Interviewer: The target is serine acetyltransferase from Bacteroidia: MHTKEDKYIRFIRLYCKLFSWRVTKPIAKTLYWLNRLVFSCDIPCSVKIGKNLHLPHFGLGVVVHPRTIIGNNVKIYQQVTIGVRKPGISSTISIGNDVILGAGCKILGCGEMSIGNNVKVGANSVVLHSVPDNVTVTGIPAKIVEK

The starting minibinder is: SEKMREEMRIYDQLIVFMEKLIKAPERLEKASDEDLEEAEKEVKKNKKNVRAKMKELMKVALQ

A model of the two together, with the target as the first chain:
């Protein structure tokens, strides 16, 4: 049984699908800009999005790097930045499954960067390096939280 | 608010037309030579509907 997908996530998924076909690619780009202007959410058409993405507050202030892969059951709170810290380096940012990116956190890749499965990133944290599975990280710079 | 309700109504309609438009690759692939002109007209109509709803939404959102 499929859970009902939120309409806003469906909208984003649709413009990403339209981007994959040359005849509809120009419309996809325009829909991306509409999303920017109406909801202040920057998720490029090229981002790969797994199942059950959750974007509280219509992704307000969310900015995602174009070469980002998002796994399943990910929650991305408002004001999250998934970006890069060295613009001259080709970067790919992978977000695993069952991840929570806390409000205002910054994921700043340099080359290949991954956030593991079952990771929680604390609000306003700055993540500069890959994070292993099954941990919580917080702080500036983000570090693994000891129980 | 009345403005937010109007925006959401237009937005819902936009999604409906986007759902129709994502079927364009399959529609064009399956069309026979005899049906191809009609398939292309349908895709063009769906693109027009999406564009019209985008303009309508932008107009309301910027008021």
């Amino acid at each position: 049984m499929h859970t009902k997908e939120d309409k806003y996530i469906r909208f984003i998924r649709l413009y990403c699908k339209l981007f994959s076909w040359r005849v509809t690619k120009p419309i996809a780009k325009t829909l991306y800009w509409l999303n920017r202007l109406v909801f202040s959410c920057d998720i490029p058409c090229s981002v790969k999005i797994g199942k059950n993405l959750h974007l509280p507050h219509f992704g307000l202030g969310v900015v995602v790097h174009p070469r980002t892969i998002i796994g399943n059951n990910v929650k991305i709170y408002q004001q999250v930045t998934i970006g890069v810290r060295k613009p001259g380096i080709s970067s790919t940012i992978s977000i695993g499954n069952d991840v929570i990116l806390g409000a205002g956190c910054k994921i700043l890749g340099c080359g290949e960067m991954s956030i593991g499965n079952n990771v929680k990133v604390g609000a306003n944290s700055v993540v500069l390096h890959s994070v292993p599975d099954n941990v919580t990280v917080t702080g500036i710079p983000a570090k693994i939280v000891e129980k | 608010s009345e403005k937010m309700r109007e925006e959401m109504r237009i937005y819902d309609q936009l999604i409906v037309f986007m759902e129709k438009l994502i079927k364009a690759p399959e529609r064009l692939e399956k069309a026979s030579d005899e049906d191809l002109e009609e398939a292309e007209k349908e895709v063009k109509k769906n693109k027009k509907n999406v564009r019209a709803k985008m303009k309508e939404l932008m107009k309301v959102a910027l008021q």

Designer: Every structure and binding change discussed here is a model's prediction, not an experimental observation.

Interviewer: How does the binder substitution Y11→V fare?

Designer: It is favored by the calculation and becomes the working design. In the binder's first helix, tyrosine lies against the target's Y8, F11 and F39, and valine keeps F11 and F39. Binder L21 loses target I27, but binder M4, E7 and M8 now reach target F58, V38 and F39, respectively. The smaller side chain may let this end of the helix settle closer.

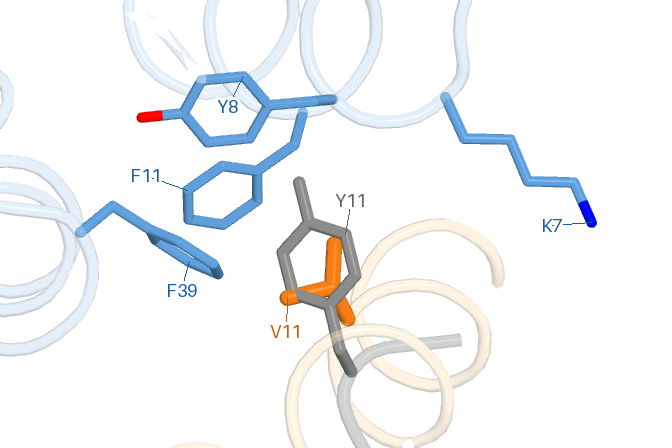
Y11→V beside target K7, Y8, F11 and F39, with the old side chain gray, the new one orange and target residues blue. Here and below, any dashes link polar atoms that lie close in one sampled model; the description keeps to bonds found in a majority of the models.

Interviewer: What about I15→V, one turn along?

Designer: It scores level with the working design, so isoleucine stays. Isoleucine touches the target's K7, F11 and L14, whereas valine reaches only F11. The salt bridge from binder D12 to target K7 also disappears, suggesting that these contacts can be spared here.

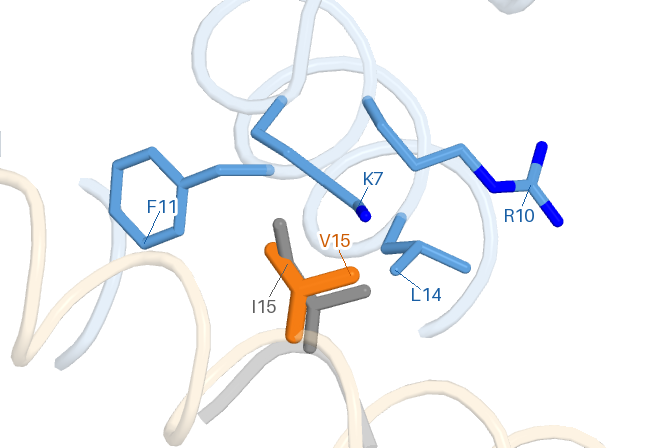
I15→V with target K7, R10, F11 and L14.

Interviewer: And M18→V in the same helix?

Designer: That candidate is expected to be a much weaker binder and is dropped. Methionine extends among the target's F11, L14, Y15, L18 and L31, while valine retains just L14 and L18. A short, branched side chain probably leaves this hydrophobic hollow underfilled.

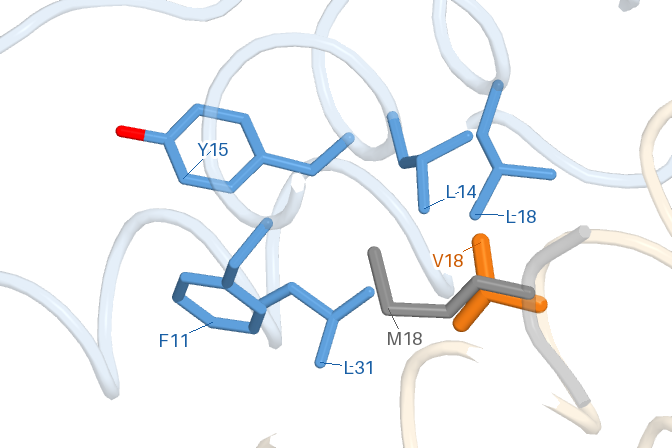
M18→V among target F11, L14, Y15, L18 and L31.

Interviewer: What happens with L21→R?

Designer: The calculation strongly disfavors it, and leucine stays. Leucine rests against the target's T24, near L18 and I27. With arginine, the model cannot place the binder reliably, so there are no new contacts to interpret. A long, charged side chain may be hard to accommodate in such nonpolar surroundings.

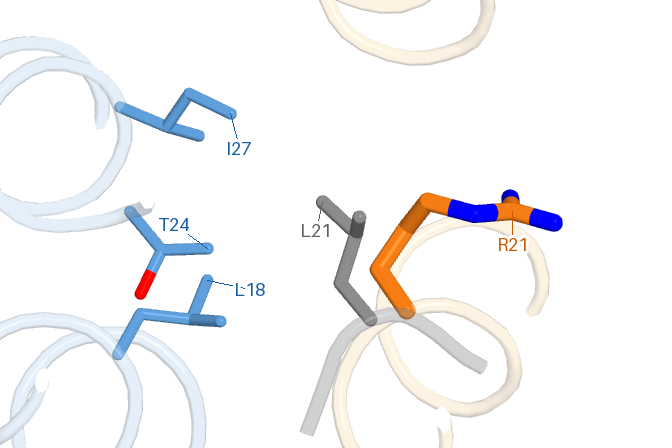
L21→R near target L18, T24 and I27.

Interviewer: How does P25→A compare?

Designer: It scores above the working design and is carried forward alongside V11. Both proline and alanine touch the target's W21, in a loop. Binder A24 and L28 lose that tryptophan while I22 gains it, and binder L14 and L21 pick up target F11 and I27, respectively. Proline lacks a backbone NH for helical hydrogen bonding, so alanine may allow a more regular, better seated first helix.

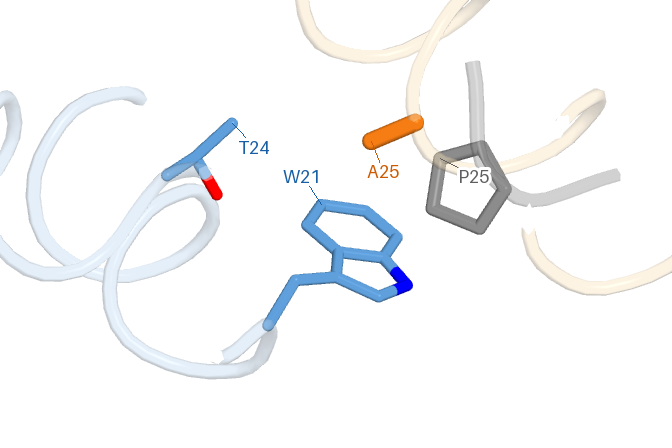
P25→A beside target W21 and T24.

Interviewer: In the binder's second helix, what does L57→Y do?

Designer: It is expected to give a weaker binder, so it is set aside. Tyrosine keeps leucine's contacts with the target's L34 and V38 and adds F39. Elsewhere, binder M8 gains target K4 and binder E7 loses target V38. The larger, partly polar ring may disturb the fit of the neighboring helix.

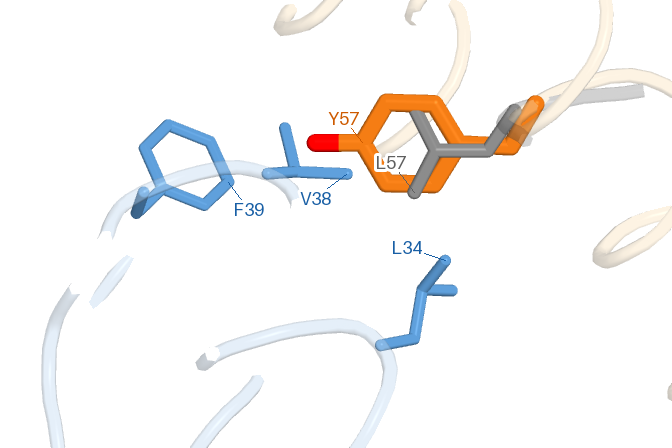
L57→Y with target L34, V38 and F39.

Interviewer: And R51→I on that helix?

Designer: The calculation has no real preference, and arginine remains. Arginine lies against the target's I27, which isoleucine only grazes. A hydrophobic replacement presumably offers little when it scarcely reaches the surface.

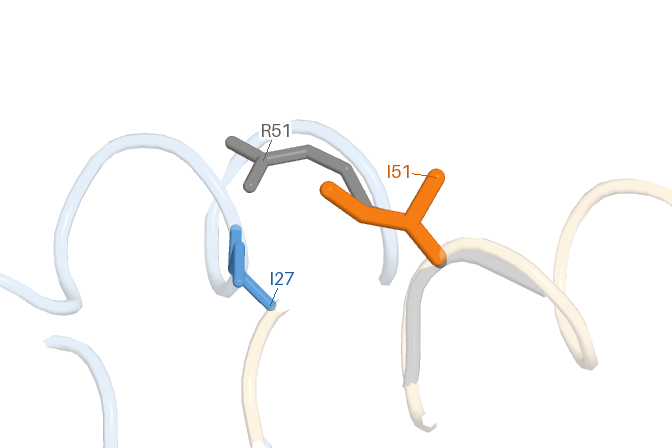
R51→I beside target I27.

Interviewer: What comes of E29→T, back in the first helix?

Designer: Predicted binding is about the same, so glutamate stays. It forms a hydrogen bond with the target's W21, whereas the shorter threonine hardly meets that residue. The bond seems to be worth little, perhaps because water can take its place.

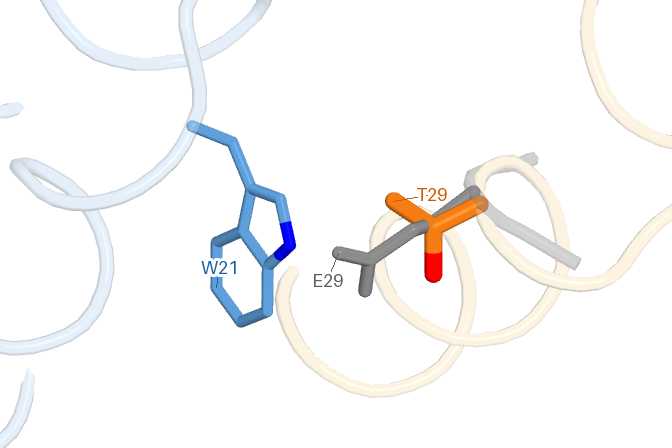
E29→T beside target W21.

Interviewer: How about V50→L?

Designer: It scores on a par with the working design and is not adopted. Either side chain meets the target's I27 from the second helix. With leucine, binder L14 loses target F11 and L31, and binder K47 loses I27. The added bulk appears to shift the packing without improving it.

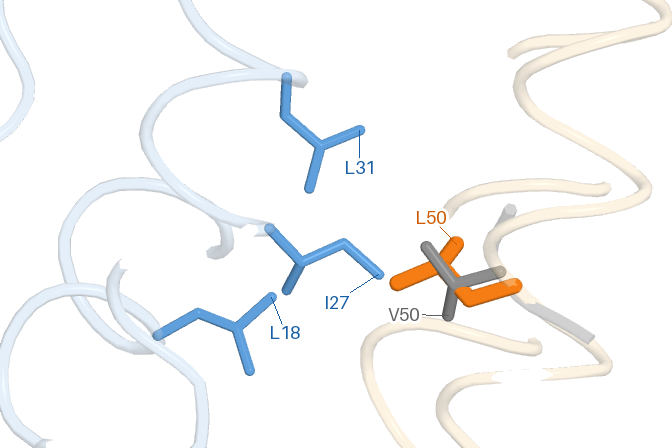
V50→L near target L18, I27 and L31.

Interviewer: What does reversing a charge with R51→E do?

Designer: It is neither favored nor disfavored, and R51 is retained. Like isoleucine, glutamate only brushes the target's I27, where arginine makes contact. With positive, negative and nonpolar side chains all scoring alike, this position seems to contribute little.

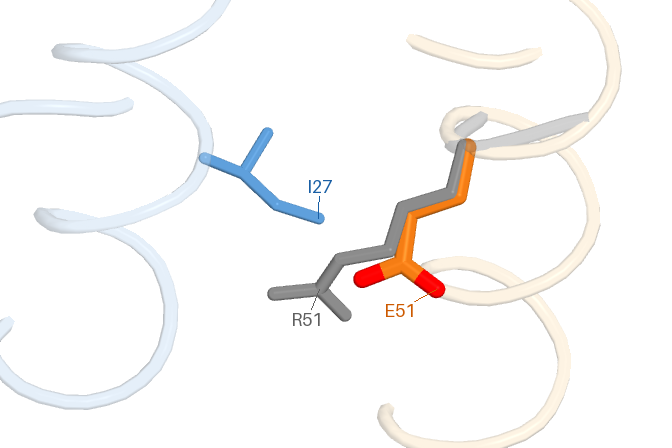
R51→E next to target I27.

Interviewer: And E7→Q, early in the first helix?

Designer: The candidate is expected to bind about as well, leaving the working design unchanged. Glutamate and glutamine both lean on the target's V38. They are similar in shape, and a valine offers no partner for a charge, which may explain the tie.

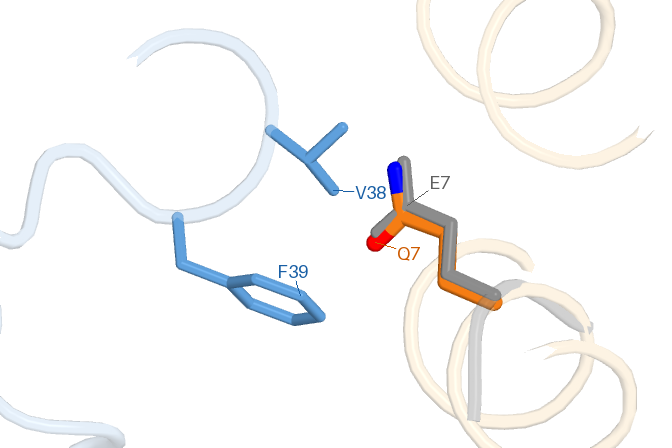
E7→Q with target V38 and F39.

Interviewer: Nearby, what is the result of M4→F?

Designer: It scores much the same, and methionine is kept. Both side chains sit against the target's F39 and the loop residue F58. An aromatic ring is a reasonable partner for phenylalanines, but flexible methionine apparently covers them just as well.

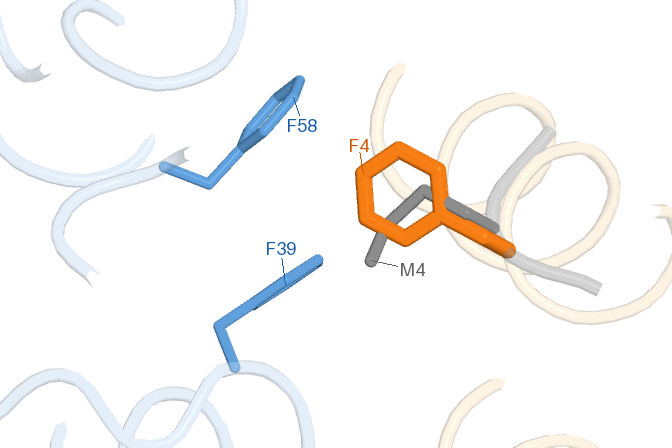
M4→F beside target F39 and F58.

Interviewer: How does the calculation treat E26→L?

Designer: It is indifferent, so E26 stays. This first-helix glutamate already rests on the target's W21, and leucine does likewise. The carbon portion of glutamate may supply all the packing available at this edge.

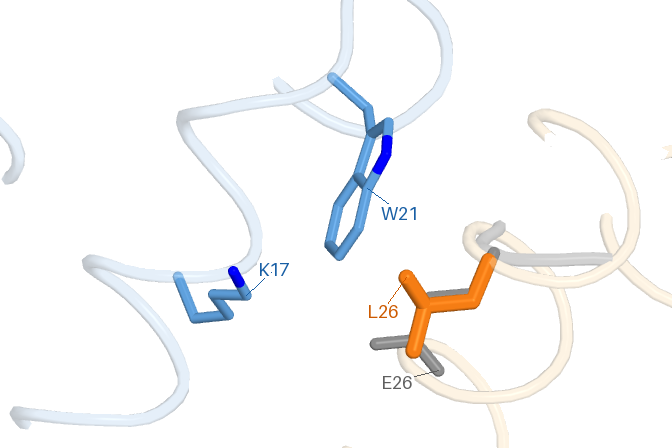
E26→L near target K17 and W21.

Interviewer: What about the binder's L14→F?

Designer: That substitution scores below the working design and is discarded. Leucine, in the first helix, touches the target's F11 and L31. Phenylalanine keeps both and adds L34, but binder I15 loses target F11. As at position 57, a ring reaches farther yet may crowd a spot that leucine already fits.

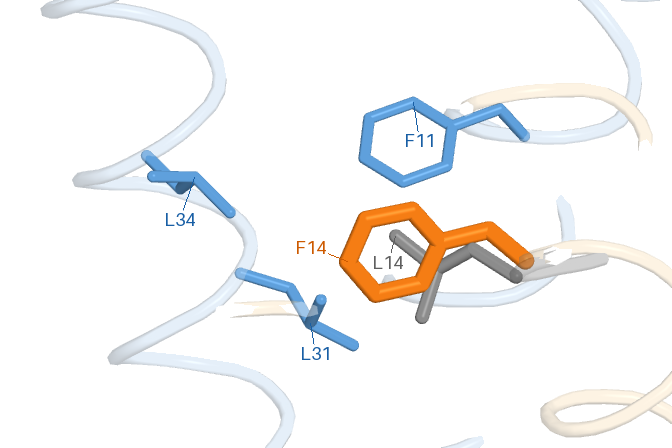
Binder L14→F among target F11, L31 and L34.

Interviewer: And K47→R in the second helix?

Designer: No real change in binding is predicted, and lysine remains. Both residues donate a hydrogen bond to the backbone of the target's V23 and lie along I27, as suits their long chains and polar tips. Binder V43 gains target V23 while binder L21 loses I27, apparently an even trade.

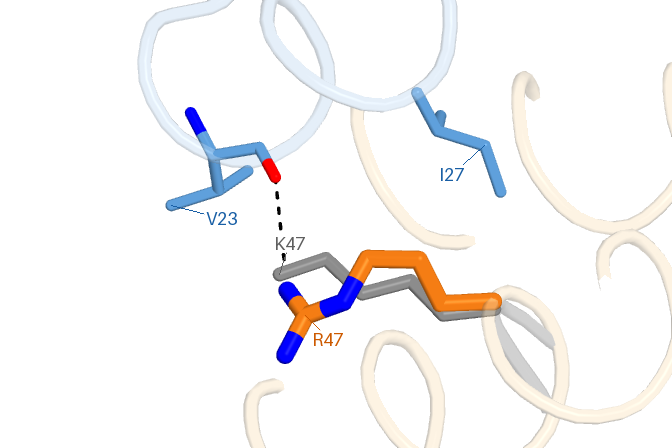
K47→R with target V23 and I27.

Interviewer: Where does I15→M land?

Designer: It scores about even, so I15 is kept. Methionine meets the same target residues as isoleucine now does: K7, R10, F11 and L14. Binder M4, L14 and A61 lose target F58, F11 and V38, respectively, at no evident cost. Together with the valine result, this suggests room for nonpolar side chains of several sizes.

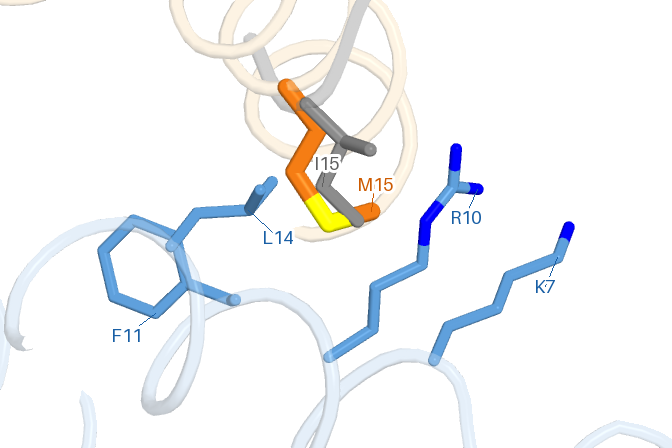
I15→M with target K7, R10, F11 and L14.

Interviewer: What follows from K47→M?

Designer: The calculation rates it about equal, and the working design stands. Methionine preserves the contact with target I27 but cannot make lysine's hydrogen bond to the V23 backbone. Binder V43 gains V23 as binder L28 loses it. Lysine, arginine and methionine all lie along I27, so neither the charge nor the bond appears essential.

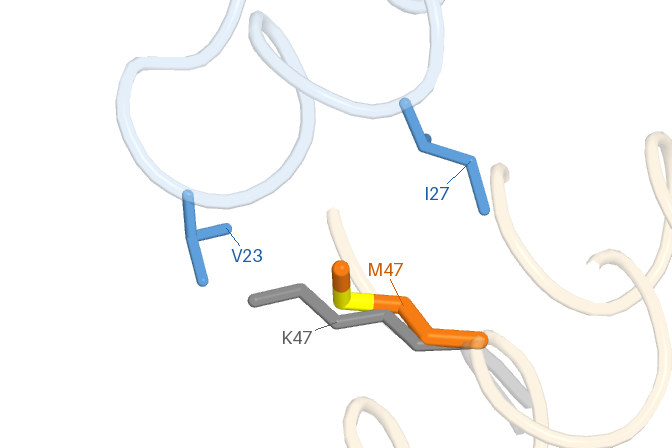
K47→M beside target V23 and I27.

Interviewer: And L62→F, at the end of the second helix?

Designer: It is expected to be neither a stronger nor a weaker binder, and is not taken up. Leucine has no consistent target contact. Phenylalanine reaches the target's L37, while binder E7 loses target V38. The new contact may be too peripheral to matter.

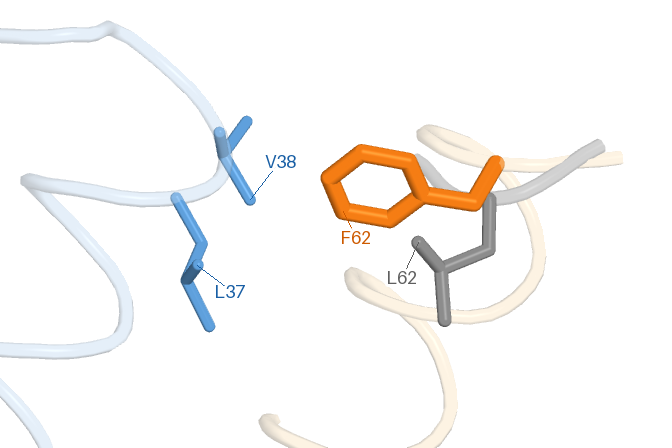
L62→F near target L37 and V38.

Interviewer: Which design comes out best overall?

Designer: The one carrying Y11→V and P25→A, which scores far above the start and has a confidently predicted interface. Its sequence is: SEKMREEMRIVDQLIVFMEKLIKAAERLEKASDEDLEEAEKEVKKNKKNVRAKMKELMKVALQ

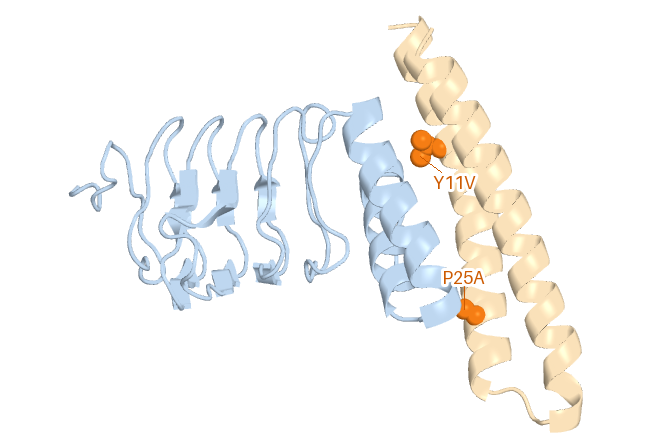
The final complex, with the target pale blue, the binder pale orange and the side chains that differ from the start as orange spheres.

Interviewer: What does this target want from a binder?

Designer: The predictions favor well-fitted nonpolar side chains against its helical surface around F11, L14, L18, I27, L31, L34 and F39. On the binder, they favor a long, flexible methionine at 18, leucine at 14, 21 and 57, a compact valine at 11, and alanine over proline at 25, next to target W21. Binder I22, M54 and M58 add hydrophobic packing, and D12 and E19 form salt bridges with target K7 and R10, though none of these is itself substituted.

The calculation tolerates the replacements tried at binder positions 4, 7, 15, 26, 29, 47, 50, 51 and 62, without rewarding them. It argues against valine at 18 and arginine at 21 most strongly, and also against aromatic rings at 11, 14 and 57, where reaching more of the target does not bring stronger predicted binding.